# Editing a minibinder against phosphoribosyl-ATP diphosphatase

The target was phosphoribosyl-ATP diphosphatase from Alphaproteobacteria.

Target sequence: MNNYERKVRDFHLAFDIGVDLPVTSDLLAFRKKLIGEEVEELYAEIDKARAEIENGGSVTRETMAAMMKELADVQYILSGMIVTFGLPADRVFDRVHQSNMSKLGHDGKPVRREDGKVMKGPNYHPPILDDLIDVIPVGEDTDARDAA

Starting binder: MDERDRRYEEMLRELGFSPNRIELIMMLARMVRNGSITSRQGRSRAGILTADLPDEDQARVRRLFE

Predicted complex (target, then binder):
Amino acid sequence: MNNYERKVRDFHLAFDIGVDLPVTSDLLAFRKKLIGEEVEELYAEIDKARAEIENGGSVTRETMAAMMKELADVQYILSGMIVTFGLPADRVFDRVHQSNMSKLGHDGKPVRREDGKVMKGPNYHPPILDDLIDVIPVGEDTDARDAA
Amino acid sequence: MDERDRRYEEMLRELGFSPNRIELIMMLARMVRNGSITSRQGRSRAGILTADLPDEDQARVRRLFE
């Protein structure tokens, strides 16, 4: 468990809002809506920063601080879903990172199209997560979903 | 289309909550009723969502979870 999830887990336990709960449709819908609201708040700060630059200036200290706060809030809410369901997110992140780095070519450099876009190299593999699914806490709804 | 849920939604609207926030609070109440979360878990999350309200209004929202 990484430092972000450790801190957010402490918060969930202190406020008795739940950790390692079964994955249910209602709780997924609730977490989706929480994430969406926080992302919209981040977008608003990004748009403000862009407007400050487009009006001939640079990003103000106030807008920079607000944007950094919203980035942290998005991470906090994402880690909230992770601790709510007991997901092995640090291990999943490592698998995604390994997959992203496998896009490099045989020479250890990005494979590029004529327009400069990065392409998948010959050694590419997708992230492999099957073994990590087995460590997720099991609930009645999860068992029924898996059996179907 | 529970009549109790309509009354709660109207009360939340009178308190000035956005449609998104009303939906979040009603989702919590539904999850408590169907056992997906405990009443204590529901009240705690609702308290976080309503922390900026006057104490009287926070108490009105908390009663949805009793």
């Amino acid at each position: 468990m990484n430092n972000y999830e450790r801190k957010v887990r402490d918060f969930h336990l202190a406020f008795d809002i739940g950790v390692d709960l079964p994955v249910t449709s209602d709780l997924l819908a609730f977490r989706k809506k929480l994430i969406g609201e926080e992302v919209e708040e981040l977008y608003a700060e990004i748009d403000k920063a862009r407007a400050e630059i487009e009006n001939g200036g640079s990003v103000t200290r106030e807008t920079m601080a607000a944007m950094m706060k919203e980035l942290a809030d998005v991470q906090y809410i994402l880690s909230g879903m992770i601790v709510t369901f007991g997901l092995p997110a640090d291990r999943v992140f490592d698998r995604v990172h390994q997959s992203n780095m496998s896009k490099l070519g045989h020479d250890g450099k990005p494979v590029r199209r004529e327009d400069g876009k990065v392409m998948k190299g010959p050694n590419y593999h997708p992230p492999i997560l099957d073994d990590l699914i087995d460590v997720i806490p099991v609930g009645e709804d999860t068992d029924a979903r898996d059996a179907a | 289309m529970d009549e109790r849920d309509r009354r709660y939604e109207e009360m939340l609207r009178e308190l000035g909550f956005s449609p998104n926030r009303i939906e979040l609070i009603m989702m919590l109440a539904r999850m408590v009723r169907n056992g997906s979360i405990t009443s204590r878990q529901g009240r705690s999350r609702a308290g976080i969502l309503t922390a900026d309200l006057p104490d009287e209004d926070q108490a009105r929202v908390r009663r949805l979870f009793e």

All structures and changes in binding described here were computed, not measured.

## Step 1: L24A/I37K

Under L24A/I37K, predicted affinity for the target went down, and the starting design remained the running best. The variant could not be placed reliably on the target. The binder's Leu24, in helix 2, had rested against target Phe30, Lys33 and Leu34, while its loop residue Ile37 only grazed target Leu21. Alanine offers little nonpolar surface, so shortening Leu24 was the likelier cause, though the new lysine may have contributed.

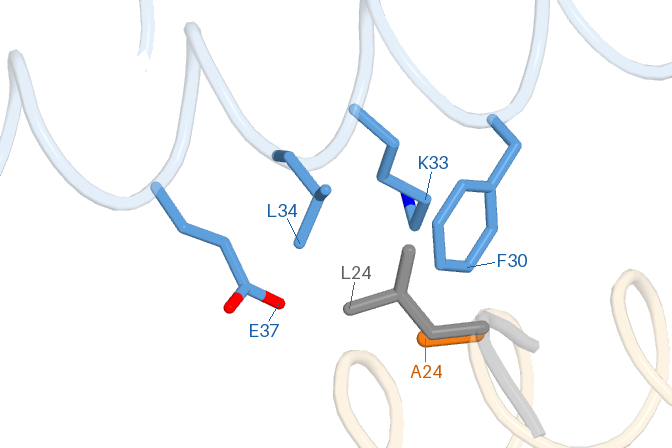
L24A, with the variant laid onto the earlier pose, showing the old side chain in gray, the new one in orange and target Phe30, Lys33, Leu34 and Glu37 in blue. These views use one predicted model apiece and draw its polar contacts as dashes; the text goes by what most predictions agree on, which may be fewer bonds.

## Step 2: D2S/S44G/R45M

D2S/S44G/R45M likely favored complex formation, and the variant became the running best. In binder helix 3, Arg45 had lain against target Ile17 and Phe30, but close to the like charge of target Arg31. Methionine kept the packing without that repulsion, a plausible source of the gain. Gly44 gave up serine's hydrogen bond to the backbone of target Phe15, and binder Gln41 gained contact with target Gly18. Binder position 2 had no lasting contact in either form.

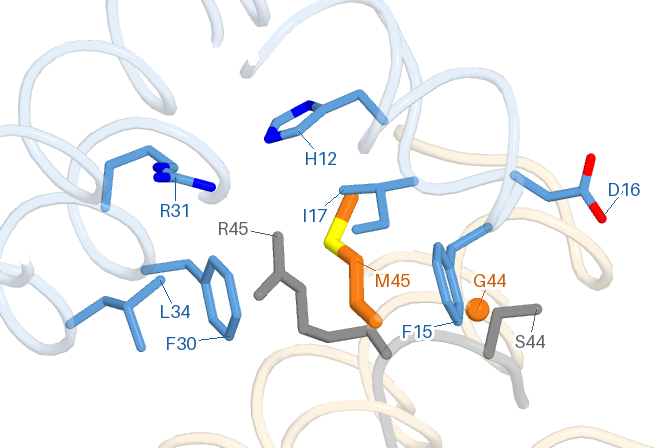
R45M and S44G near target Phe15, Ile17, Phe30 and Arg31.

## Step 3: G44D/I48V

A quick look at G44D/I48V suggested that it badly hurt predicted binding, and it was dropped. No dependable pose emerged. The binder's Gly44 had skimmed target Phe15, Asp16 and Ile17, so an aspartate there could have crowded the surface and repelled Asp16. Valine also trimmed binder Ile48, which had leaned on target Phe11 and Phe15. This step alone could not separate the two effects.

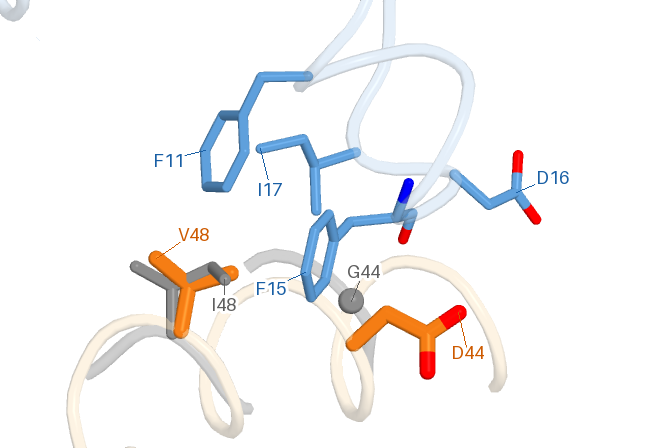
I48V and G44D beside target Phe11, Phe15, Asp16 and Ile17.

## Step 4: A29V/R30K/I48V/F65M

Here A29V/R30K/I48V/F65M was examined. Modelled binding was enhanced, and all four edits were carried forward. In binder helix 2, Lys30 formed a salt bridge with target Asp26, which arginine had not steadily reached. Binder Val48 kept target Phe11 and exchanged Phe15 for Ile17, while binder Gln41 lost target Ile17 and Gly18. Binder positions 29 and 65 stayed off the interface. The new charge pair may have helped, and the tolerance of valine pointed to Asp44 as the trouble in step 3.

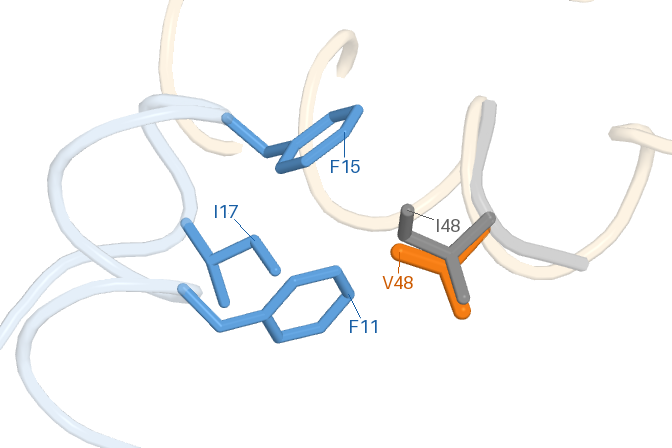
I48V with target Phe11, Phe15 and Ile17.

## Step 5: F17L/D55P

The predicted change in binding for F17L/D55P was an increase, making this the running best. Neither binder position, 17 in a loop or 55 in helix 4, touched the target steadily before or after. Binder Met45 even lost its contact with target Phe30. The contacts did not explain the gain, although an effect on the binder's own fold was possible.

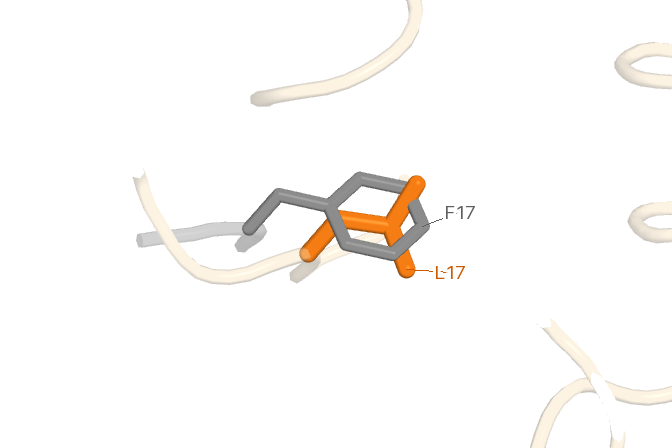
F17L, with no target residue near enough to be drawn.

## Step 6: M31L/N34S/S36Q/M65F

Under M31L/N34S/S36Q/M65F, computed affinity went up, and the edits were kept. In a binder loop, Ser36 had only brushed target Thr24 and Asp26. The longer Gln36 packed against both and hydrogen-bonded to them, perhaps more than replacing the bond to Asp26 lost with N34S. In binder helix 2, Leu31 preserved methionine's contacts with target Asp26, Leu27 and Phe30. Phe65 restored the binder's original residue away from the interface.

Elsewhere, binder Met45 picked up target Phe30 and Leu34, while binder Lys30, Gln41 and Leu49 lost packing on target Asp26, Leu21 and Phe30, respectively. No single edit could be credited.

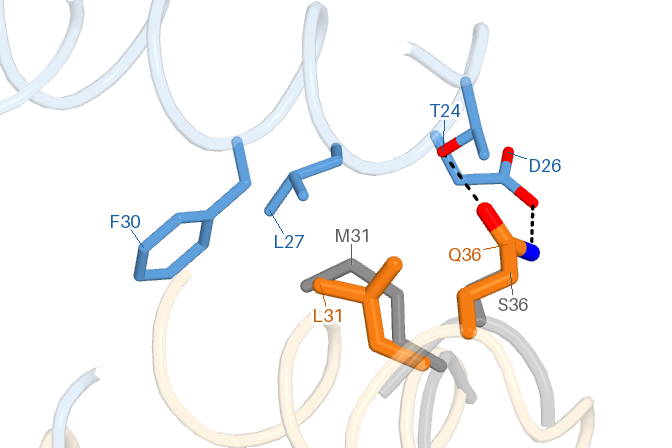
M31L and S36Q with target Thr24, Asp26, Leu27 and Phe30.

## Step 7: R21V/L24P/L31Y/Q36I

R21V/L24P/L31Y/Q36I likely disfavored complex formation by a wide margin, and it was set aside. The binder adopted a different pose. Its Val21 lost arginine's salt bridge to target Glu37, and its Pro24 left the patch around target Phe30, only grazing Phe11. Binder Tyr31 hydrogen-bonded to target His12 and Arg31, while binder Ile36 lay on target Phe30 and Arg31. These new contacts apparently did not make up for the old ones. Proline, lacking a backbone NH, may also have distorted binder helix 2.

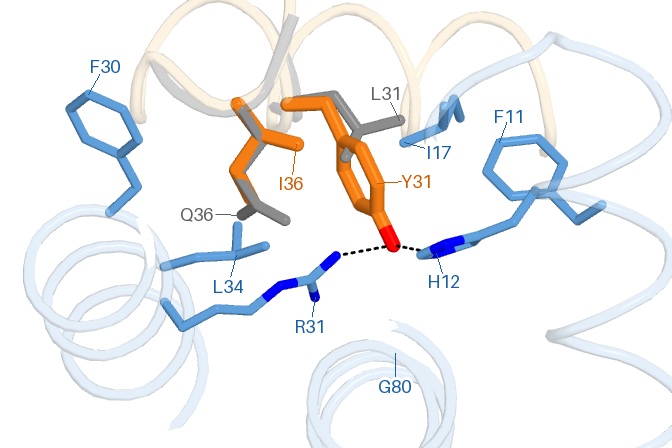
L31Y and Q36I, with the old binder laid onto the new pose, near target Phe11, His12, Phe30 and Arg31.

## Step 8: E23R/L28M/Q36S/M45I

On a quick pass, E23R/L28M/Q36S/M45I seemed to hurt modelled binding severely, so the running best stood. In binder helix 2, Glu23 had formed a salt bridge with target Lys33, and arginine turned that attraction into a likely repulsion. The bridge from binder Arg21 to target Glu37 also disappeared. Binder Ile45 held target Ile17 but lost Phe30 and Leu34. The other edits looked milder, since binder Met28 still met target Phe30 and binder Ser36 kept the hydrogen bonds to target Thr24 and Asp26, losing only the packing on Asp26.

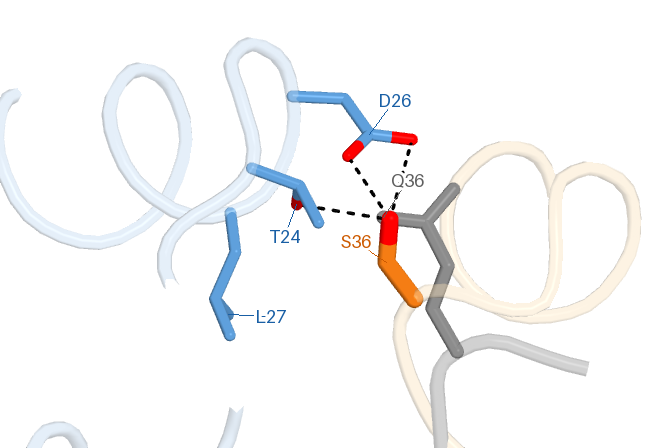
Q36S beside target Thr24, Asp26 and Leu27.

## Step 9: Q36E/I37L/L49H

When Q36E/I37L/L49H was examined, predicted binding was diminished, and the edits were discarded. Binder Glu36 still hydrogen-bonded to target Thr24, but lacked glutamine's amide donor and put a negative charge beside target Asp26, which probably cost something. Binder Leu37 and His49, the latter in helix 3, remained as marginal as their predecessors. Farther off, binder Asn20 lost its hydrogen bond to target Lys33, and binder Arg21 its bridge to target Glu37.

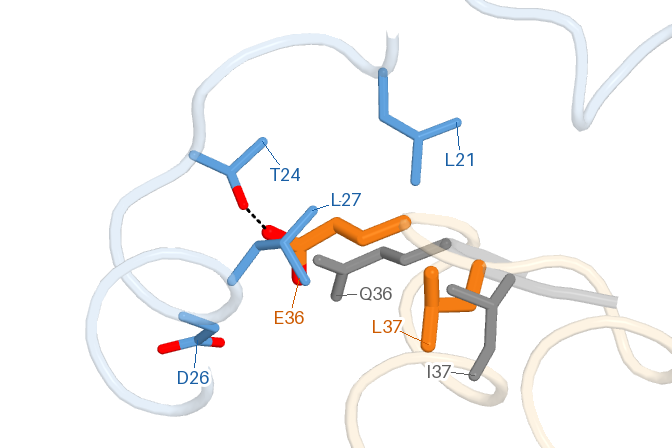
Q36E and I37L near target Leu21, Thr24, Asp26 and Leu27.

## Step 10: L28K/R40K

For L28K/R40K, the computed change in binding was a large decrease, leaving the running best in place. Locally little changed: binder Lys28 still lay on target Phe30, and Lys40, in binder helix 3, kept the salt bridge to target Asp16. Yet binder Arg21, Leu31 and Met45 lost target Glu37, Phe30 and Leu34, respectively. A charge introduced into the nonpolar cluster around Phe30 may have unsettled its neighbors, though R40K could not be cleared.

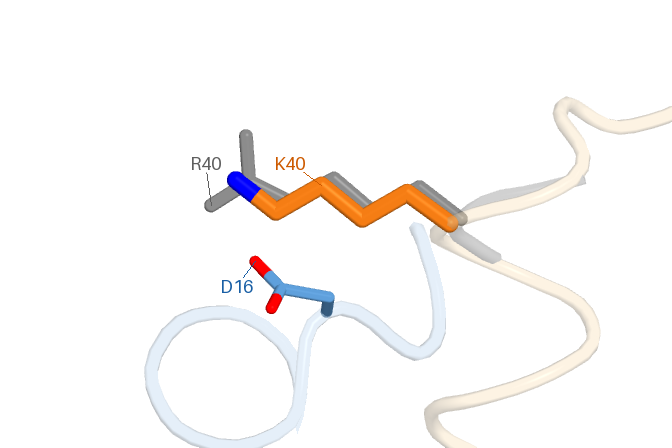
R40K with target Asp16.

## Step 11: M11I/I22V/M45Q/R60E

Under M11I/I22V/M45Q/R60E, predicted affinity held roughly steady, and the variant was not adopted. Binder positions 11, 22 and 60, in helices 1, 2 and 4, made no lasting contact with the target. Binder Gln45 kept target Ile17 and Phe30 but no longer reached Leu34. Glutamine resembles methionine in being long, flexible and uncharged, which suggested that those properties mattered more here than a strictly nonpolar side chain.

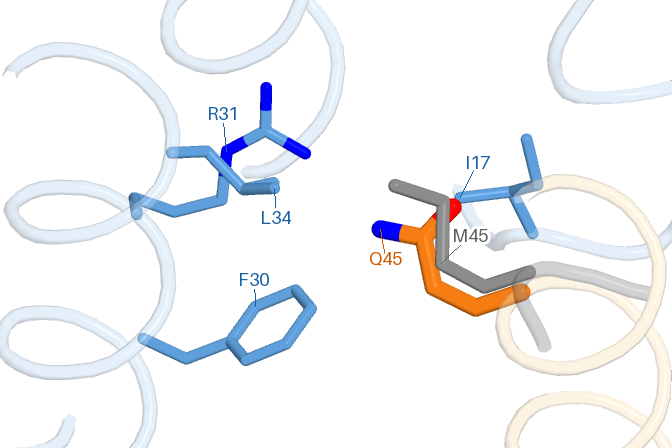
M45Q among target Ile17, Phe30, Arg31 and Leu34.

## Step 12: R21E/L24A/Q36S

R21E/L24A/Q36S likely disfavored complex formation and was not kept. Binder Glu21 could not replace arginine as a partner for the acidic target Glu37. Binder Ala24 only skimmed target Phe30 and Lys33 and lost Leu34, consistent with the suspicion from step 1 that this site needed leucine's bulk. Binder Ser36 again kept its hydrogen bonds while giving up packing on target Asp26, and binder Asn20 lost its bond to target Lys33.

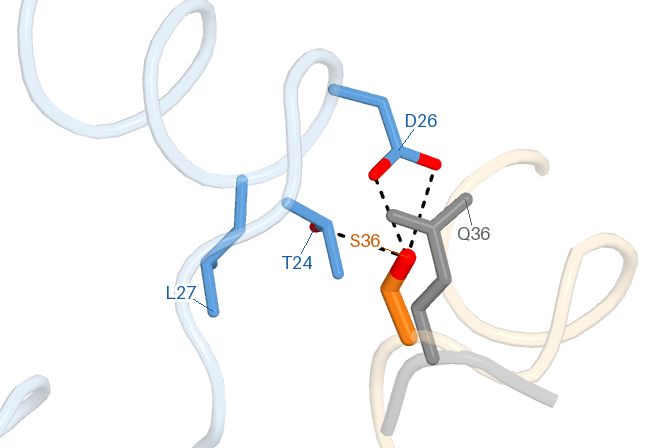
Q36S with target Thr24, Asp26 and Leu27.

## Step 13: R21Q/M27L/L49F

A first look at R21Q/M27L/L49F indicated much weaker predicted binding, and the running best was unchanged. The neutral binder Gln21 lost the link to target Glu37. In binder helix 2, Leu27 kept target Phe30 but missed Ala29, which the longer methionine had reached. Binder Phe49 packed more fully than leucine on target Phe30 and Leu34, but binder Leu31 lost Phe30 and binder Val48 lost target Phe15. The added ring may have displaced its neighbors.

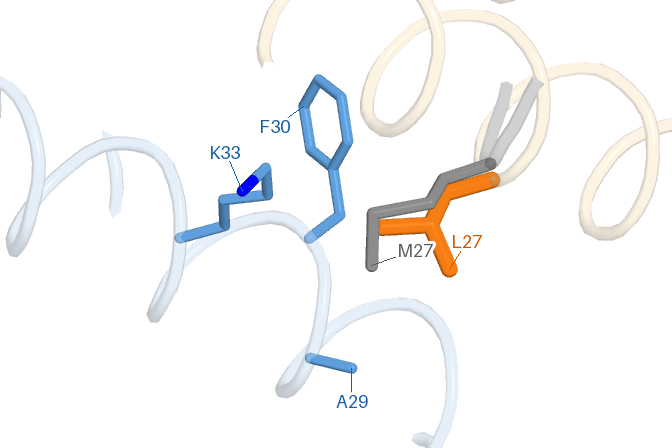
M27L beside target Ala29, Phe30 and Lys33.

## Step 14: M27D/L28V/L31I/L49R

Next, M27D/L28V/L31I/L49R was examined. Modelled binding was diminished, and the variant was dropped. Binder Asp27 gained a salt bridge with target Lys33 but surrendered methionine's packing on target Ala29 and Phe30. Binder Ile31 also lost Phe30, although binder Val28 still touched it, and binder Arg49 lay on target Leu34. Binder Asn20 lost its bond to target Lys33, and binder Arg21 its bridge to target Glu37. The new charge pair seemed a poor trade for uncovering the aromatic ring.

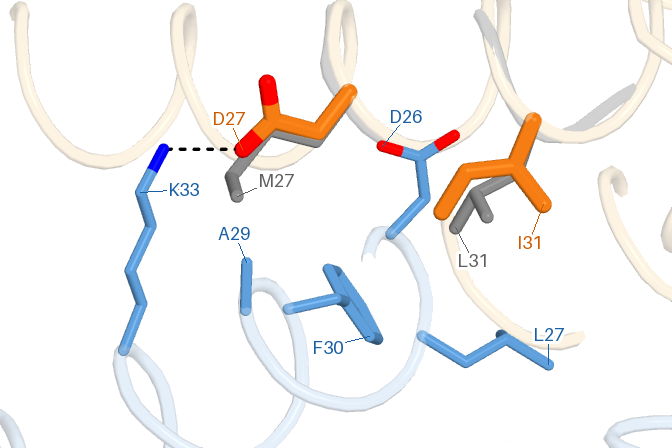
L31I and M27D near target Asp26, Leu27, Ala29, Phe30 and Lys33.

## Step 15: R21L/M27N/L31Q/L49F

The predicted change for R21L/M27N/L31Q/L49F was a steep decrease in binding, so none of the edits went forward. The binder found no well-defined position on the target. Its Met27 and Leu31 had both covered target Phe30, and polar amides were probably poor substitutes. Leucine at binder position 21 removed the charge that paired with target Glu37, while Phe49 repeated the added bulk of step 13.

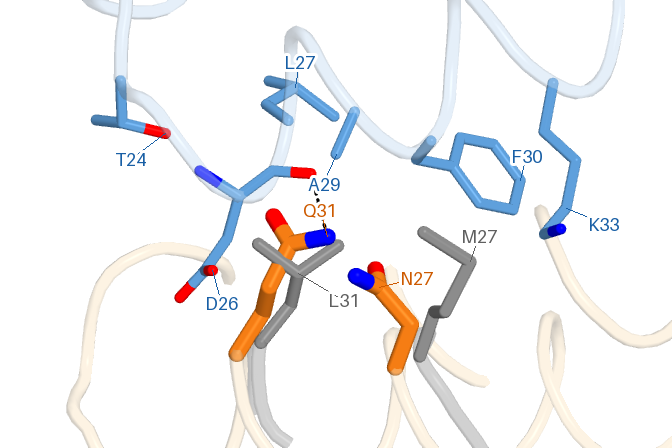
L31Q and M27N with target Asp26, Leu27, Ala29 and Phe30.

## Step 16: E23F/L31A/Q36E/R40K

Under E23F/L31A/Q36E/R40K, computed affinity fell sharply, and the running best was retained. Without a trustworthy pose, causes could only be inferred from the earlier contacts. Binder Phe23 could not form a salt bridge with target Lys33, binder Ala31 offered little to target Leu27 and Phe30, and binder Glu36 again risked repelling target Asp26. Binder Lys40 at least preserved the charge suited to target Asp16.

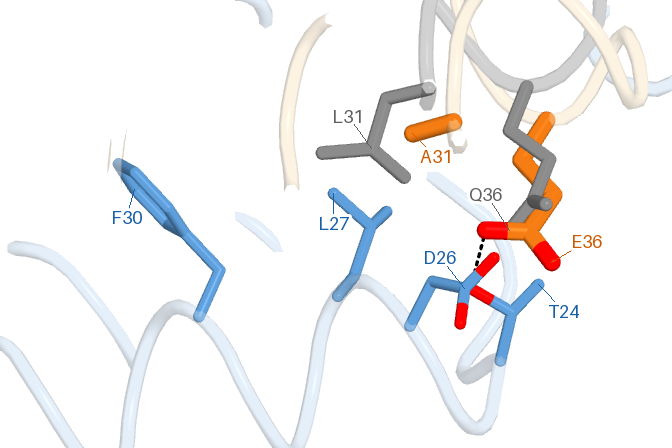
Q36E and L31A beside target Thr24, Asp26, Leu27 and Phe30.

## Step 17: N20H/E23R/Q41F/V48A

N20H/E23R/Q41F/V48A likely disfavored complex formation strongly, and it was rejected. The placement of the binder was again uncertain. Its Asn20 and Glu23 had both engaged target Lys33, so changing the hydrogen-bond partner and reversing the charge plausibly weakened that anchor. In binder helix 3, Phe41 brought a rigid ring where glutamine had fitted against target Ile17 and Gly18, and Ala48 reduced the surface available to target Phe11 and Phe15.

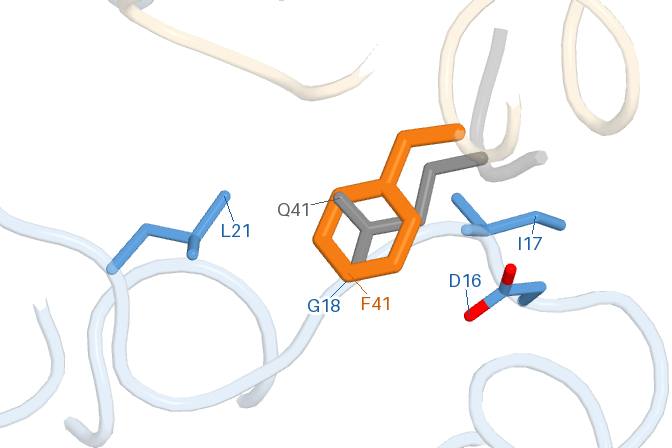
Q41F near target Asp16, Ile17, Gly18 and Leu21.

## What the predictions favored

The best design overall came from step 6, with a confidently modelled interface and far better predicted binding than the start. It carried D2S/F17L/A29V/R30K/M31L/N34S/S36Q/S44G/R45M/I48V/D55P.

Final binder: MSERDRRYEEMLRELGLSPNRIELIMMLVKLVRSGQITSRQGRGMAGVLTADLPPEDQARVRRLFE

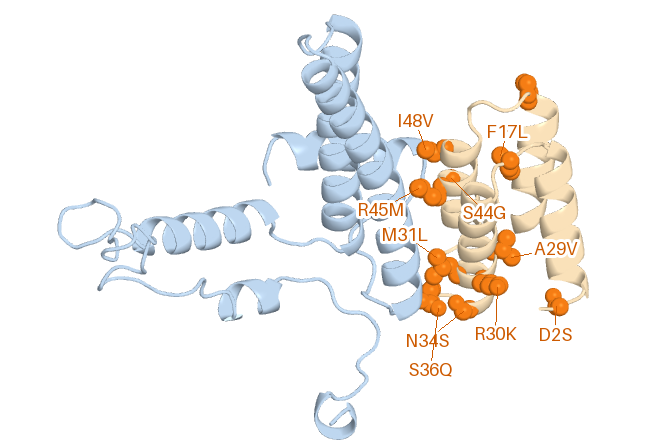
The final complex, with the target in pale blue, the binder in pale orange and side chains that differ from the start as orange spheres.

The predictions favored a nonpolar center built around target Phe30, covered by binder Leu24, Met27, Leu28 and Leu31. Binder position 45 suited a long, uncharged side chain, methionine or glutamine, next to target Ile17 and Phe30. Binder Val48 served target Phe11 and Phe15, with Gln41 against target Ile17 and Gly18.

Around that center, they favored complementary polar groups on the binder: Arg21 for target Glu37, Asn20 and Glu23 for target Lys33, Arg40 for target Asp16, and a neutral hydrogen-bonding Gln36 for target Thr24 and Asp26.

Because edits always came in groups, the warnings remained inferences. The predictions argued against shrinking binder positions 24 and 31, putting polar or charged groups at 27, 28 or 31, adding proline at 24 or a large ring at 49, and removing the positive charge at 21. They also argued against like charges across the interface, namely an acid at binder 36 or 44 and an arginine at binder 23 or 45.